# Reading an antibody interface with yeast Hrb1, edit by edit

The target was an RNA recognition motif (RRM) domain of Hrb1, a serine/arginine-type shuttling mRNA-binding protein from Saccharomyces cerevisiae.

Target sequence: RLIYCSNLPFSTAKSDLYDLFETIGKVNNAELRYDSKGAPTGIAVVEYDNVDDADVCIERLNNYNYGGCDLDISYAKR

The binder was an antibody Fv, made of heavy and light variable domains.

Starting design: VH: QVQLVQSGAEVKKPGASVKVSCKAFGYTFIIILIHWVRQAPGQGLEWVGWIAFGPGHTRYAQKFQGRVTMTRDTSISTAYMELSRLRSDDTAVYYCARRFYDGGEFKVSWGQGTMVTVSS VL: DIQMTQSPSSVSASVGDRVTIACQASQYIYSGLNWYQQRPGKAPQLLIYKASNLASGVPSRFSGSGSGTDFTLTINSLQPEDFATYYCQQGEDYPFTFGGGTKLEIK

Folding the sequences together gives this model.
């Protein structure tokens, strides 16, 4: 199951995603979303190896102040 | 303010192991990765890996896979890096570091460094 | 692995000069490039993060630019305390890698 995270600082790098989300559990993949012009969107998609860690991620990191803004973390929709 | 304090200098023979400690002072965080970076004398910086302080899992640079082990003790806010089967080219200053936001400001805190000398 | 090619390896300059240091990534890293300053015997210190953002307490004479693969650190009006070694570092993909460094020396 994929985690959708928004309100990331536009300065966020891929390594910063790992610095943040690996604090919960092992991350299989983490990617930043860029717009059609290559500009950051403040959005990331994260996949944990263990689906239970995805639940823990939302519990602990949703509304967590990161880089001055509160993160909005949920399961990805279609 | 977060301060990282490392163990003292070590002198080792080839084939031995070394374990360097990095104690975090200031804030108690379960949401941190402790990175390890080394620098051979007169040379540049090389990333060794990190440990996730809370859950304890690790990621190592492939070059060190099989020789490095990172652990931590959360009760004393201390991370460890152990490097085994030491060679002369492992002689370096070993730094721990953490990367974090303090409010809206991105920061990197470094330990003072631990000199590890490997010589016959 | 993403290789970071940093140039020049050394620069000799005078107080008041403008210096530029280049860093090139072997793969596209967006703006995922940091710059560090290191004085002899000390740990590195963050100067610039994400290509162009000044770290807290860093004087405005430092600036960073670039994206993709080509990045530049610029130091305007050098001060005596700026003579140090400078490293770029990419944080886009593992293993995290550094440029070879640029030693800035007083002329």
């Amino acid at each position: 199951r994929l985690i959708y995270c928004s309100n990331l600082p536009f300065s966020t790098a891929k390594s910063d995603l790992y610095d943040l989300f690996e604090t919960i559990g092992k991350v299989n993949n983490a990617e930043l979303r860029y717009d059609s012009k290559g500009a950051p969107t403040g959005i990331a998609v994260v996949e944990y190896d263990n689906v239970d860690d995805a639940d823990v991620c939302i519990e602990r990191l949703n509304n967590y102040n990161y880089g001055g803004c509160d993160l909005d973390i949920s399961y990805a929709k279609r | 303010q977060v301060q990282l304090v490392q163990s003292g200098a070590e002198v080792k023979k080839p084939g031995a192991s070394v374990k360097v400690s990095c104690k975090a002072f200031g804030y108690t965080f379960i949401i941190i990765l402790i990175h390890w970076v080394r620098q051979a004398p007169g040379q540049g910086l090389e990333w060794v890996g990190w440990i996730a302080f809370g859950p304890g899992h690790t990621r190592y640079a492939q070059k060190f896979q099989g020789r490095v082990t990172m652990t931590r003790d959360t009760s004393i806010s201390t991370a460890y890096m152990e490097l085994s089967r030491l060679r002369s080219d492992d002689t370096a200053v070993y730094y721990c570091a953490r990367r974090f936001y303090d409010g809206g400001e991105f920061k990197v805190s470094w330990g003072q460094g631990t000199m590890v000398t490997v010589s016959s | 692995d993403i290789q970071m090619t940093q140039s020049p390896s050394s620069v000799s300059a005078s107080v008041g000069d403008r210096v530029t240091i280049a860093c090139q990534a072997s793969q596209y890293i967006y703006s995922g490039l940091n710059w560090y300053q290191q004085r002899p015997g000390k740990a590195p210190q963050l100067l610039i993060y994400k290509a162009s953002n000044l770290a807290s307490g860093v004087p405005s004479r430092f600036s960073g630019s670039g994206s993709g693969t080509d990045f530049t650190l610029t130091i305007n009006s050098l001060q005596p305390e700026d003579f140090a070694t400078y490293y770029c570092q990419q944080g886009e993909d593992y293993p995290f890698t550094f440029g070879g460094g640029t030693k800035l020396e007083i002329k």

The site centred on a helical stretch of the target from Lys14 to Ile24, which included the acidic Asp16, Asp19 and Glu22. Around it lay Pro9, Ser11, Gly25, Lys26, Tyr34 and the segment from Tyr66 to Gly68. Numbering here is sequential along each chain and follows no antibody scheme.

All structures and outcomes were computed, and nothing was measured in a laboratory. Each mutant was made from the best design so far, called the reference, and compared with it.

## 1. Heavy L33Y

Heavy Leu33, in CDR-H1, rested against the target's Asp19, Glu22 and Thr23. Checked in silico, L33Y looked like a severe downgrade.

The mutant could not be placed on the target with confidence. Tyrosine was probably too bulky for a position so close to the helix, and leucine stayed.

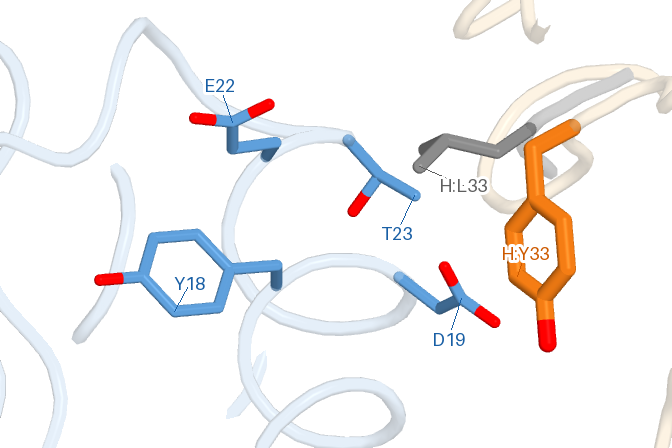
Heavy L33Y, with the old side chain in gray, the new one in orange, and target Tyr18, Asp19, Glu22 and Thr23 in blue. Each close-up shows one of several predicted models, with close polar atoms joined by dashes; the text counts only contacts that most of the models share.

## 2. Heavy L33F

The same leucine, lying on target Asp19, Glu22 and Thr23, became phenylalanine. My read on the prediction for L33F was a probable large loss in affinity.

Again no reliable complex emerged. Since phenylalanine lacks tyrosine's hydroxyl, the rigid aromatic ring they share was the likelier problem.

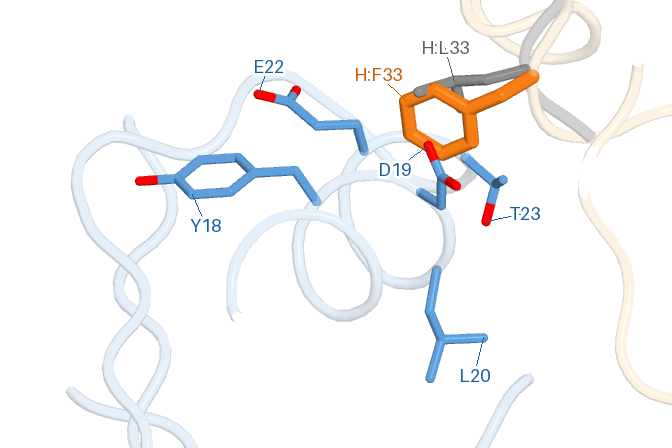
Heavy L33F, overlaid on the reference's pose, with target Tyr18, Asp19, Leu20, Glu22 and Thr23.

## 3. Heavy H35F

Heavy His35, in CDR-H1, formed a hydrogen bond with target Asp19. Given H35F, the mutant was expected to fall far short of the reference in binding the target.

Its position on the target was uncertain. Phenylalanine cannot donate that hydrogen bond, and a larger, nonpolar ring may have been a poor neighbour for the carboxylate.

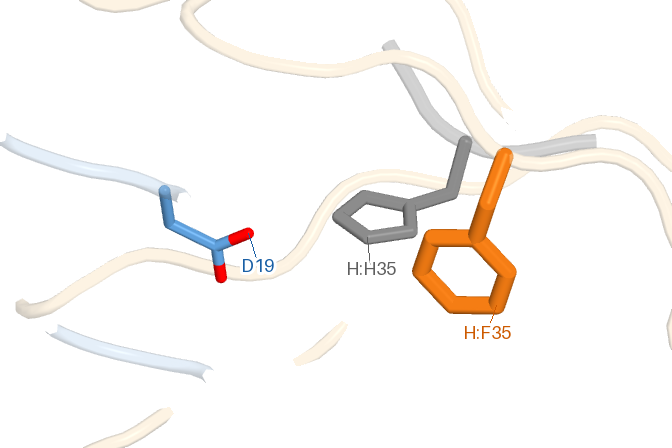
Heavy H35F beside target Asp19.

## 4. Heavy G104D

Heavy Gly104, in CDR-H3, only grazed the target's Gly67 and Gly68. Where G104D was made, predicted affinity climbed, and this mutant became the reference.

Asp104 brushed the same glycines just as lightly, while heavy Ile31 lost its contact with target Thr23. The contacts did not explain the gain. One possibility was that replacing a flexible glycine steadied a useful shape of the loop.

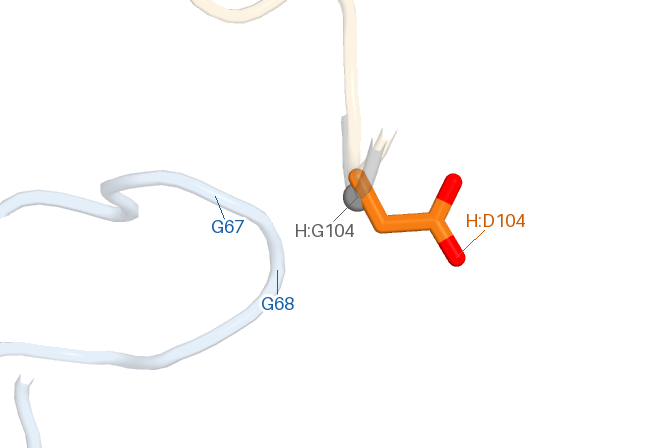
Heavy G104D near target Gly67 and Gly68.

## 5. Heavy F53I

Heavy Phe53, in CDR-H2, had no consistent contact with the target. Once F53I was made, the binder was predicted to grip about as tightly as the reference did.

Isoleucine found no partner either, which probably explained why exchanging these hydrophobic side chains mattered so little. The edit was not kept.

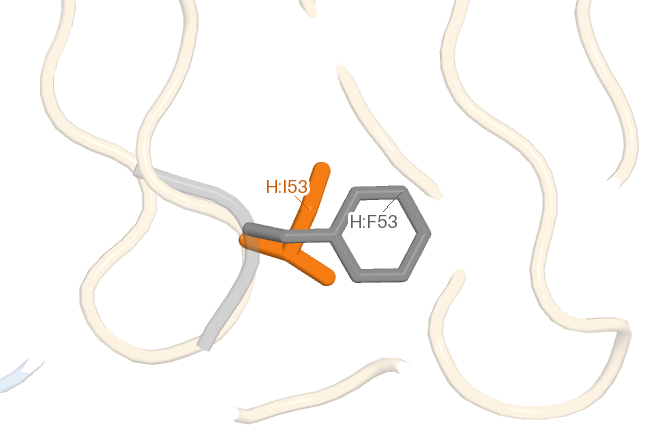
Heavy F53I, with no target residue near enough to draw.

## 6. Heavy D104Q

Heavy Asp104, at the fringe of target Gly67 and Gly68, became the longer, neutral glutamine. Checked by computation, D104Q looked like a major downgrade, so aspartate remained.

Gln104 made no lasting target contact, although heavy Ile31 returned to target Thr23. So small a change in contacts hardly accounted for the result. Aspartate and glycine both suit tight turns, and glutamine may have favored a different loop shape.

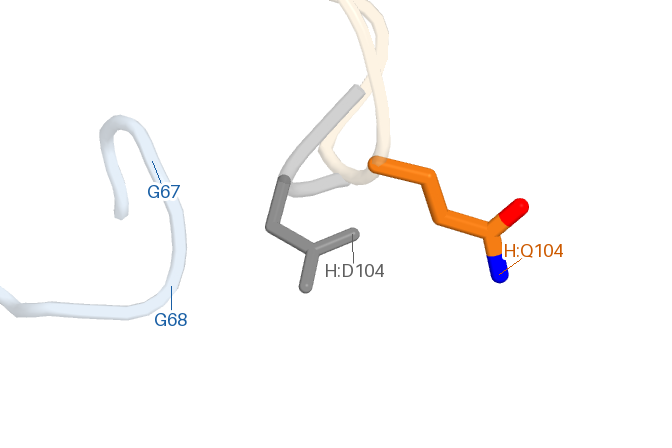
Heavy D104Q with target Gly67 and Gly68.

## 7. Heavy A52Y

Heavy Ala52, in CDR-H2, just reached target Glu22. I read the computed result for A52Y as a probable steep loss in affinity.

No dependable binding arrangement was found. The likely cause was a lack of room for tyrosine against the helix: a light contact does not always mean there is space to fill.

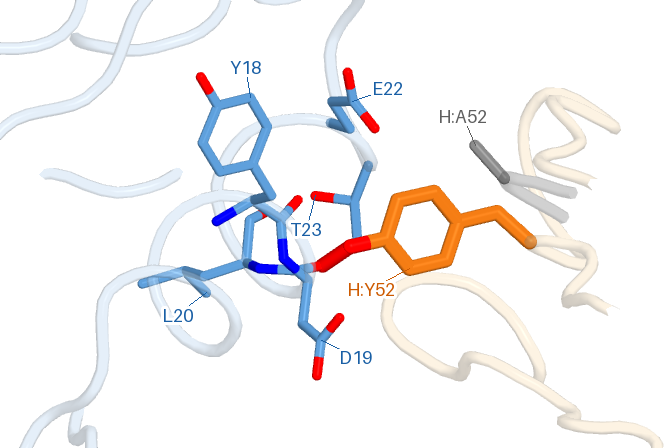
Heavy A52Y with target Tyr18, Asp19, Leu20, Glu22 and Thr23.

## 8. Heavy R99K

Heavy Arg99, in CDR-H3, formed salt bridges with target Asp16 and Asp19. Given R99K, the mutant was expected to bind less well than the reference.

Lysine still paired with both aspartates and also leaned on Asp19, so charge alone seemed insufficient. Arginine's broad, flat guanidinium group may have spanned the carboxylates with better hydrogen-bond geometry than lysine's compact amine.

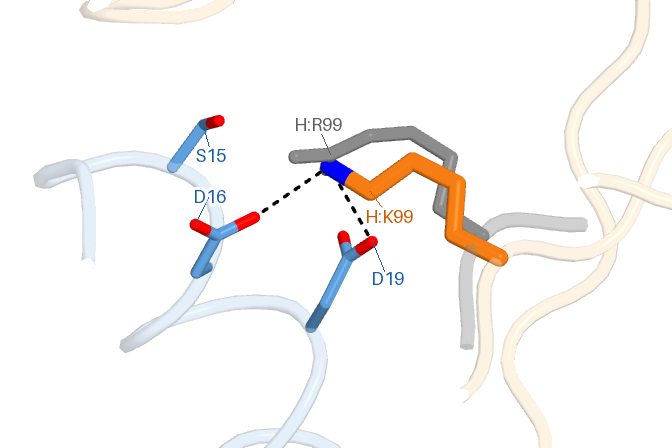
Heavy R99K with target Ser15, Asp16 and Asp19.

## 9. Heavy R99G

This edit removed the heavy Arg99 side chain that bridged target Asp16 and Asp19. Where R99G was made, modelled affinity dropped sharply.

The prediction gave no trustworthy complex. Glycine presumably left both a cavity and an acidic patch short of a positive partner, which would explain why it fared worse than lysine.

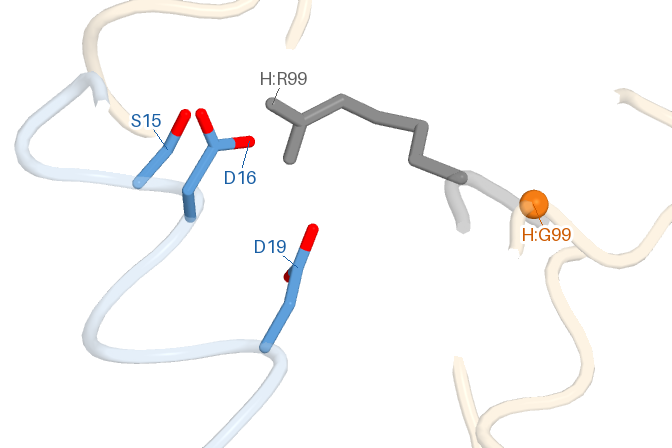
Heavy R99G near target Ser15, Asp16 and Asp19.

## 10. Heavy W50R

Heavy Trp50, in CDR-H2, lay against target Glu22. Once W50R was made, the binder was expected to hold the target about as firmly as the reference did.

Arg50 formed a salt bridge with Glu22, and light Lys50 gained a hydrogen bond to the backbone of target Ser11. However, heavy Leu33 lost contact with Glu22, and heavy His35 lost its bond to target Asp19. The gains and losses apparently cancelled, and tryptophan stayed.

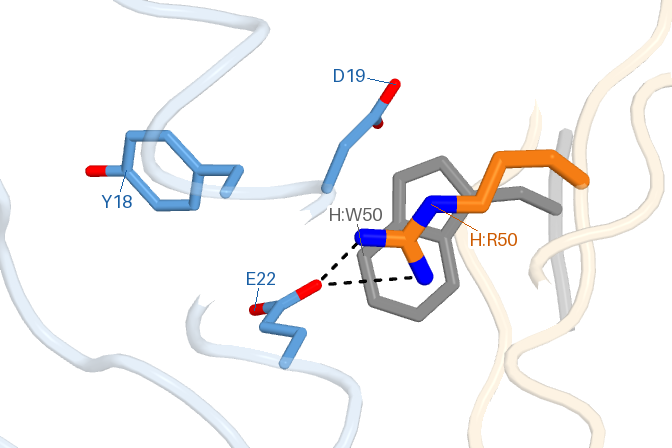
Heavy W50R with target Tyr18, Asp19 and Glu22.

## 11. Heavy R99E

Heavy Arg99, the partner of target Asp16 and Asp19, had its charge reversed. Checked in silico, R99E looked like a drastic downgrade.

The antibody had no clear placement on the target. Glutamate probably repelled the aspartates. Together with the lysine and glycine mutants, this suggested that the position needed both positive charge and arginine's shape.

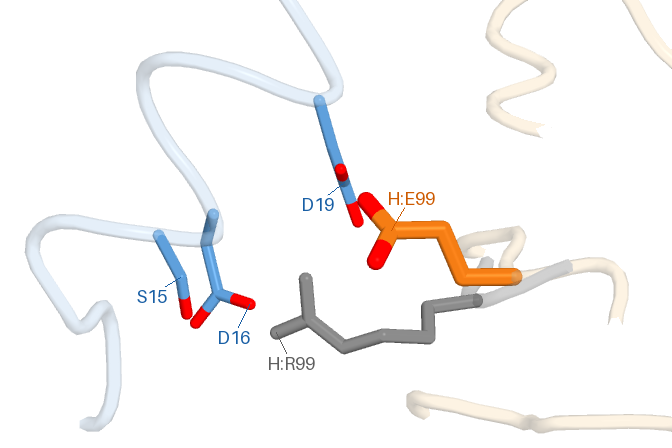
Heavy R99E, overlaid on the reference's pose, with target Ser15, Asp16 and Asp19.

## 12. Light F96L

Light Phe96, in CDR-L3, pressed against target Ser15. My read on the prediction for F96L was a probable gain in affinity. This mutant, which also carried heavy G104D, became the reference.

Leucine only skimmed Ser15, but contacts appeared elsewhere. Heavy Arg99 hydrogen-bonded to the backbone of target Ser15, light Glu92 bonded to the backbone of target Lys14, and heavy Ile31 again met target Thr23. The smaller side chain may have let the start of the helix settle more snugly among the loops.

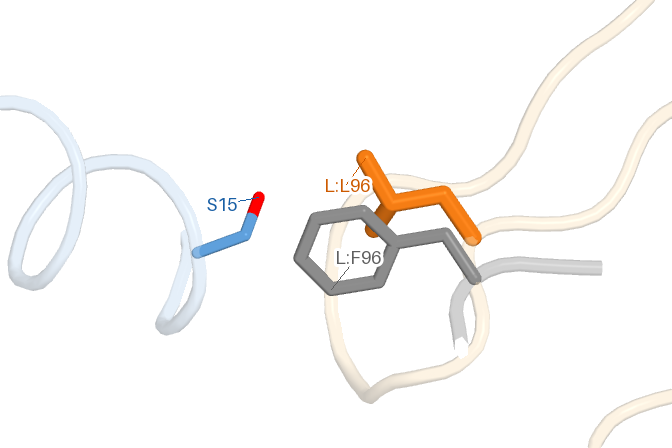
Light F96L beside target Ser15.

## 13. Heavy F106D

Heavy Phe106, in CDR-H3, made only glancing contact with target Asp16. Given F106D, the mutant was expected to trail far behind the reference in binding.

Its binding geometry was too uncertain to read. The edit probably put negative charge beside an acidic patch, and it may also have removed aromatic support for the loop. This mutant could not separate those effects.

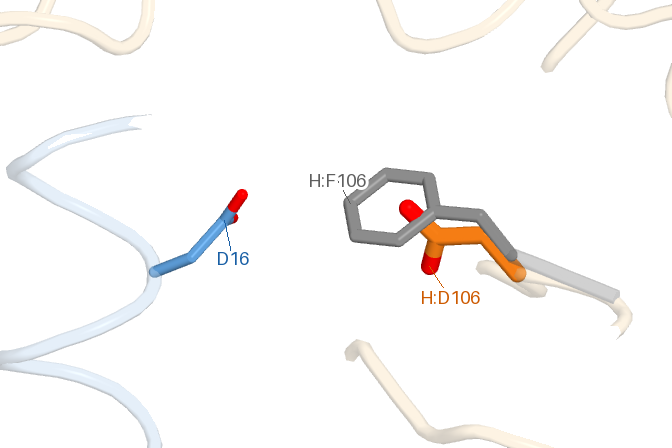
Heavy F106D near target Asp16.

## 14. Light K50N

Light Lys50, in CDR-L2, touched target Ser11 and formed a salt bridge with target Asp16. Where K50N was made, predicted affinity was roughly preserved, and the reference stood.

Asparagine kept the Ser11 contact but not the salt bridge. Heavy Tyr101 gained a hydrogen bond to Ser11 and light Tyr49 settled against it, while light Glu92 lost its bond to the backbone of target Lys14. The added contacts around Ser11 may have offset the losses.

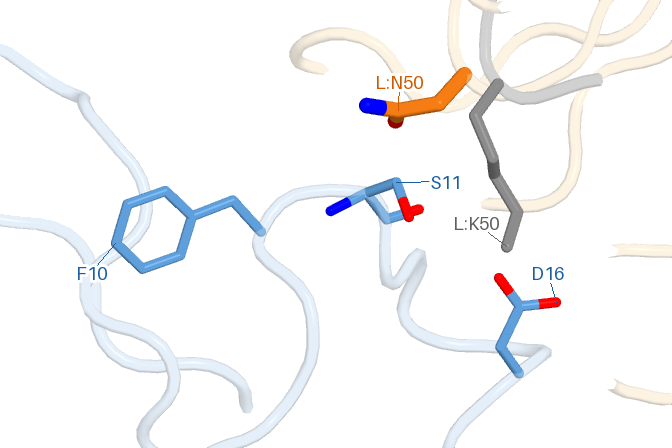
Light K50N with target Phe10, Ser11 and Asp16.

## 15. Heavy H57N

Heavy His57, in CDR-H2, hydrogen-bonded to target Glu22 and lay along Glu22, Gly25 and Lys26. Once H57N was made, the modelled grip was about as tight as the reference's.

Asparagine retained the Glu22 bond and the Lys26 contact, and it hydrogen-bonded to the backbone of Gly25. Its amide seemed an adequate substitute for histidine's polar ring, but the edit was not carried forward.

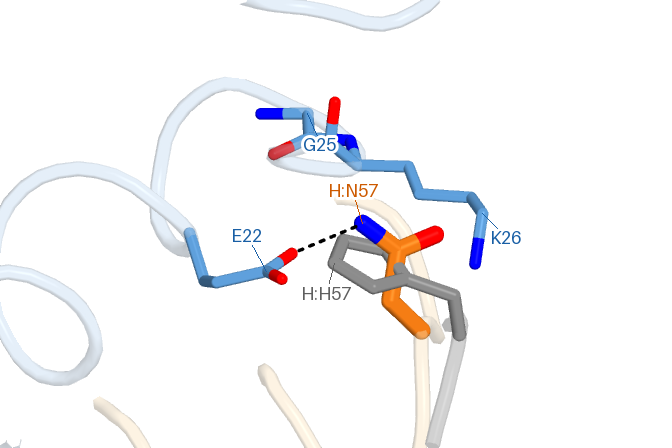
Heavy H57N with target Glu22, Gly25 and Lys26.

## 16. Heavy I32R

Heavy Ile32, in CDR-H1, was in faint contact with target Thr23. Checked computationally, I32R looked like a downgrade.

Arginine made a hydrogen bond to target Tyr64, but heavy Ile31 came away from Thr23 and heavy Tyr101 from target Pro9. Accommodating the long, charged side chain probably cost more in packing than the new bond returned.

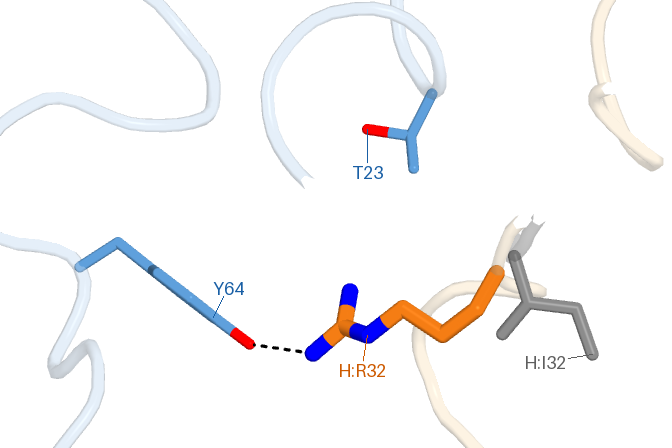
Heavy I32R with target Thr23 and Tyr64.

## 17. Heavy G103Q

The backbone of heavy Gly103, in CDR-H3, hydrogen-bonded to that of target Gly68. I read the prediction for G103Q as probably no real difference in affinity.

Glutamine made the same bond. Because it used main-chain atoms, the added side chain apparently mattered little. Glycine was retained.

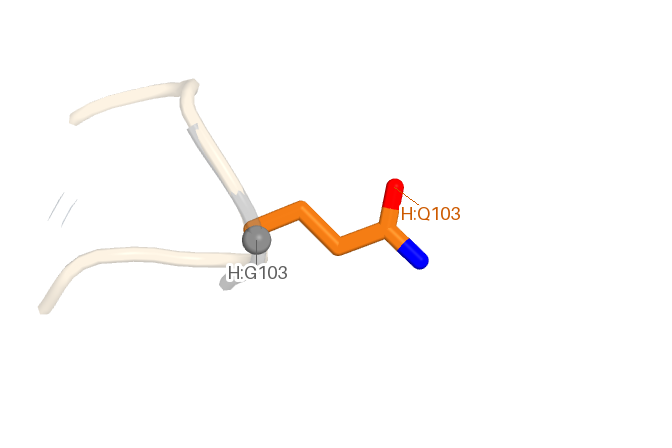
Heavy G103Q, shown without any target residue.

## 18. Heavy D104P

Heavy Asp104, still lightly brushing target Gly67 and Gly68, became proline. Given D104P, the mutant was expected to roughly equal the reference in binding, and aspartate stayed.

Proline made the same marginal contacts. Since it is uncharged and also suits turns, loop shape seemed a better explanation than charge for the preferences at this position.

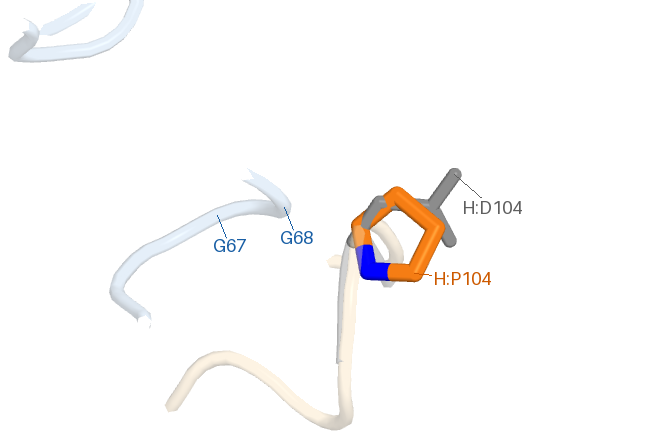
Heavy D104P near target Gly67 and Gly68.

## The best design and what the target favored

The best design carried heavy G104D and light F96L. It was predicted to bind far better than the starting design, with a confidently modelled interface.

Final design: VH: QVQLVQSGAEVKKPGASVKVSCKAFGYTFIIILIHWVRQAPGQGLEWVGWIAFGPGHTRYAQKFQGRVTMTRDTSISTAYMELSRLRSDDTAVYYCARRFYDGDEFKVSWGQGTMVTVSS VL: DIQMTQSPSSVSASVGDRVTIACQASQYIYSGLNWYQQRPGKAPQLLIYKASNLASGVPSRFSGSGSGTDFTLTINSLQPEDFATYYCQQGEDYPLTFGGGTKLEIK

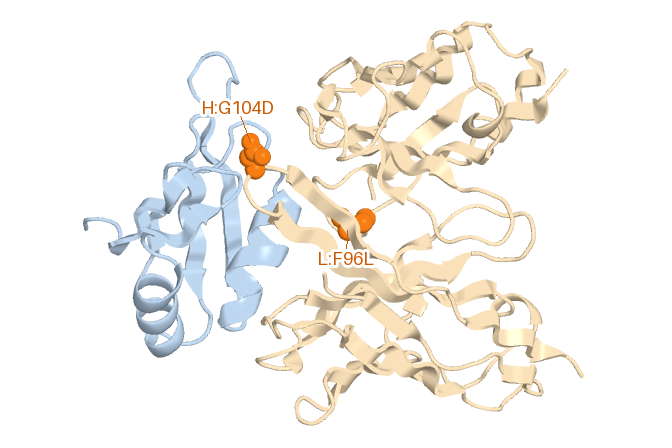
The whole final complex, with the target in pale blue, the binder in pale orange, and the side chains from heavy G104D and light F96L as orange spheres.

The predictions favored a binder that complemented the target's acidic helix. That meant arginine at heavy 99 for Asp16 and Asp19, a hydrogen-bonding histidine at heavy 35 for Asp19, and leucine in preference to an aromatic at heavy 33. Alanine suited heavy 52 far better than tyrosine did, and leucine suited light 96 better than phenylalanine. Heavy 104 did best with the turn-friendly aspartate or proline.

Around that core, heavy Tyr101 covered target Pro9, Tyr66 and Gly67, while light Gly91 to Tyr94 engaged target Lys14, Ser15 and Tyr18, although no edit tested these binder residues. Heavy 50, 53, 57 and 103 and light 50 each tolerated the substitution tried, without a clear predicted gain.

The predictions argued against large rings at heavy 33 or 52, a nonpolar ring at heavy 35, acidic side chains at heavy 99 or 106, glutamine at heavy 104 and arginine at heavy 32. They also gave no reward for a side chain's new salt bridge or hydrogen bond when it came at the expense of existing contacts.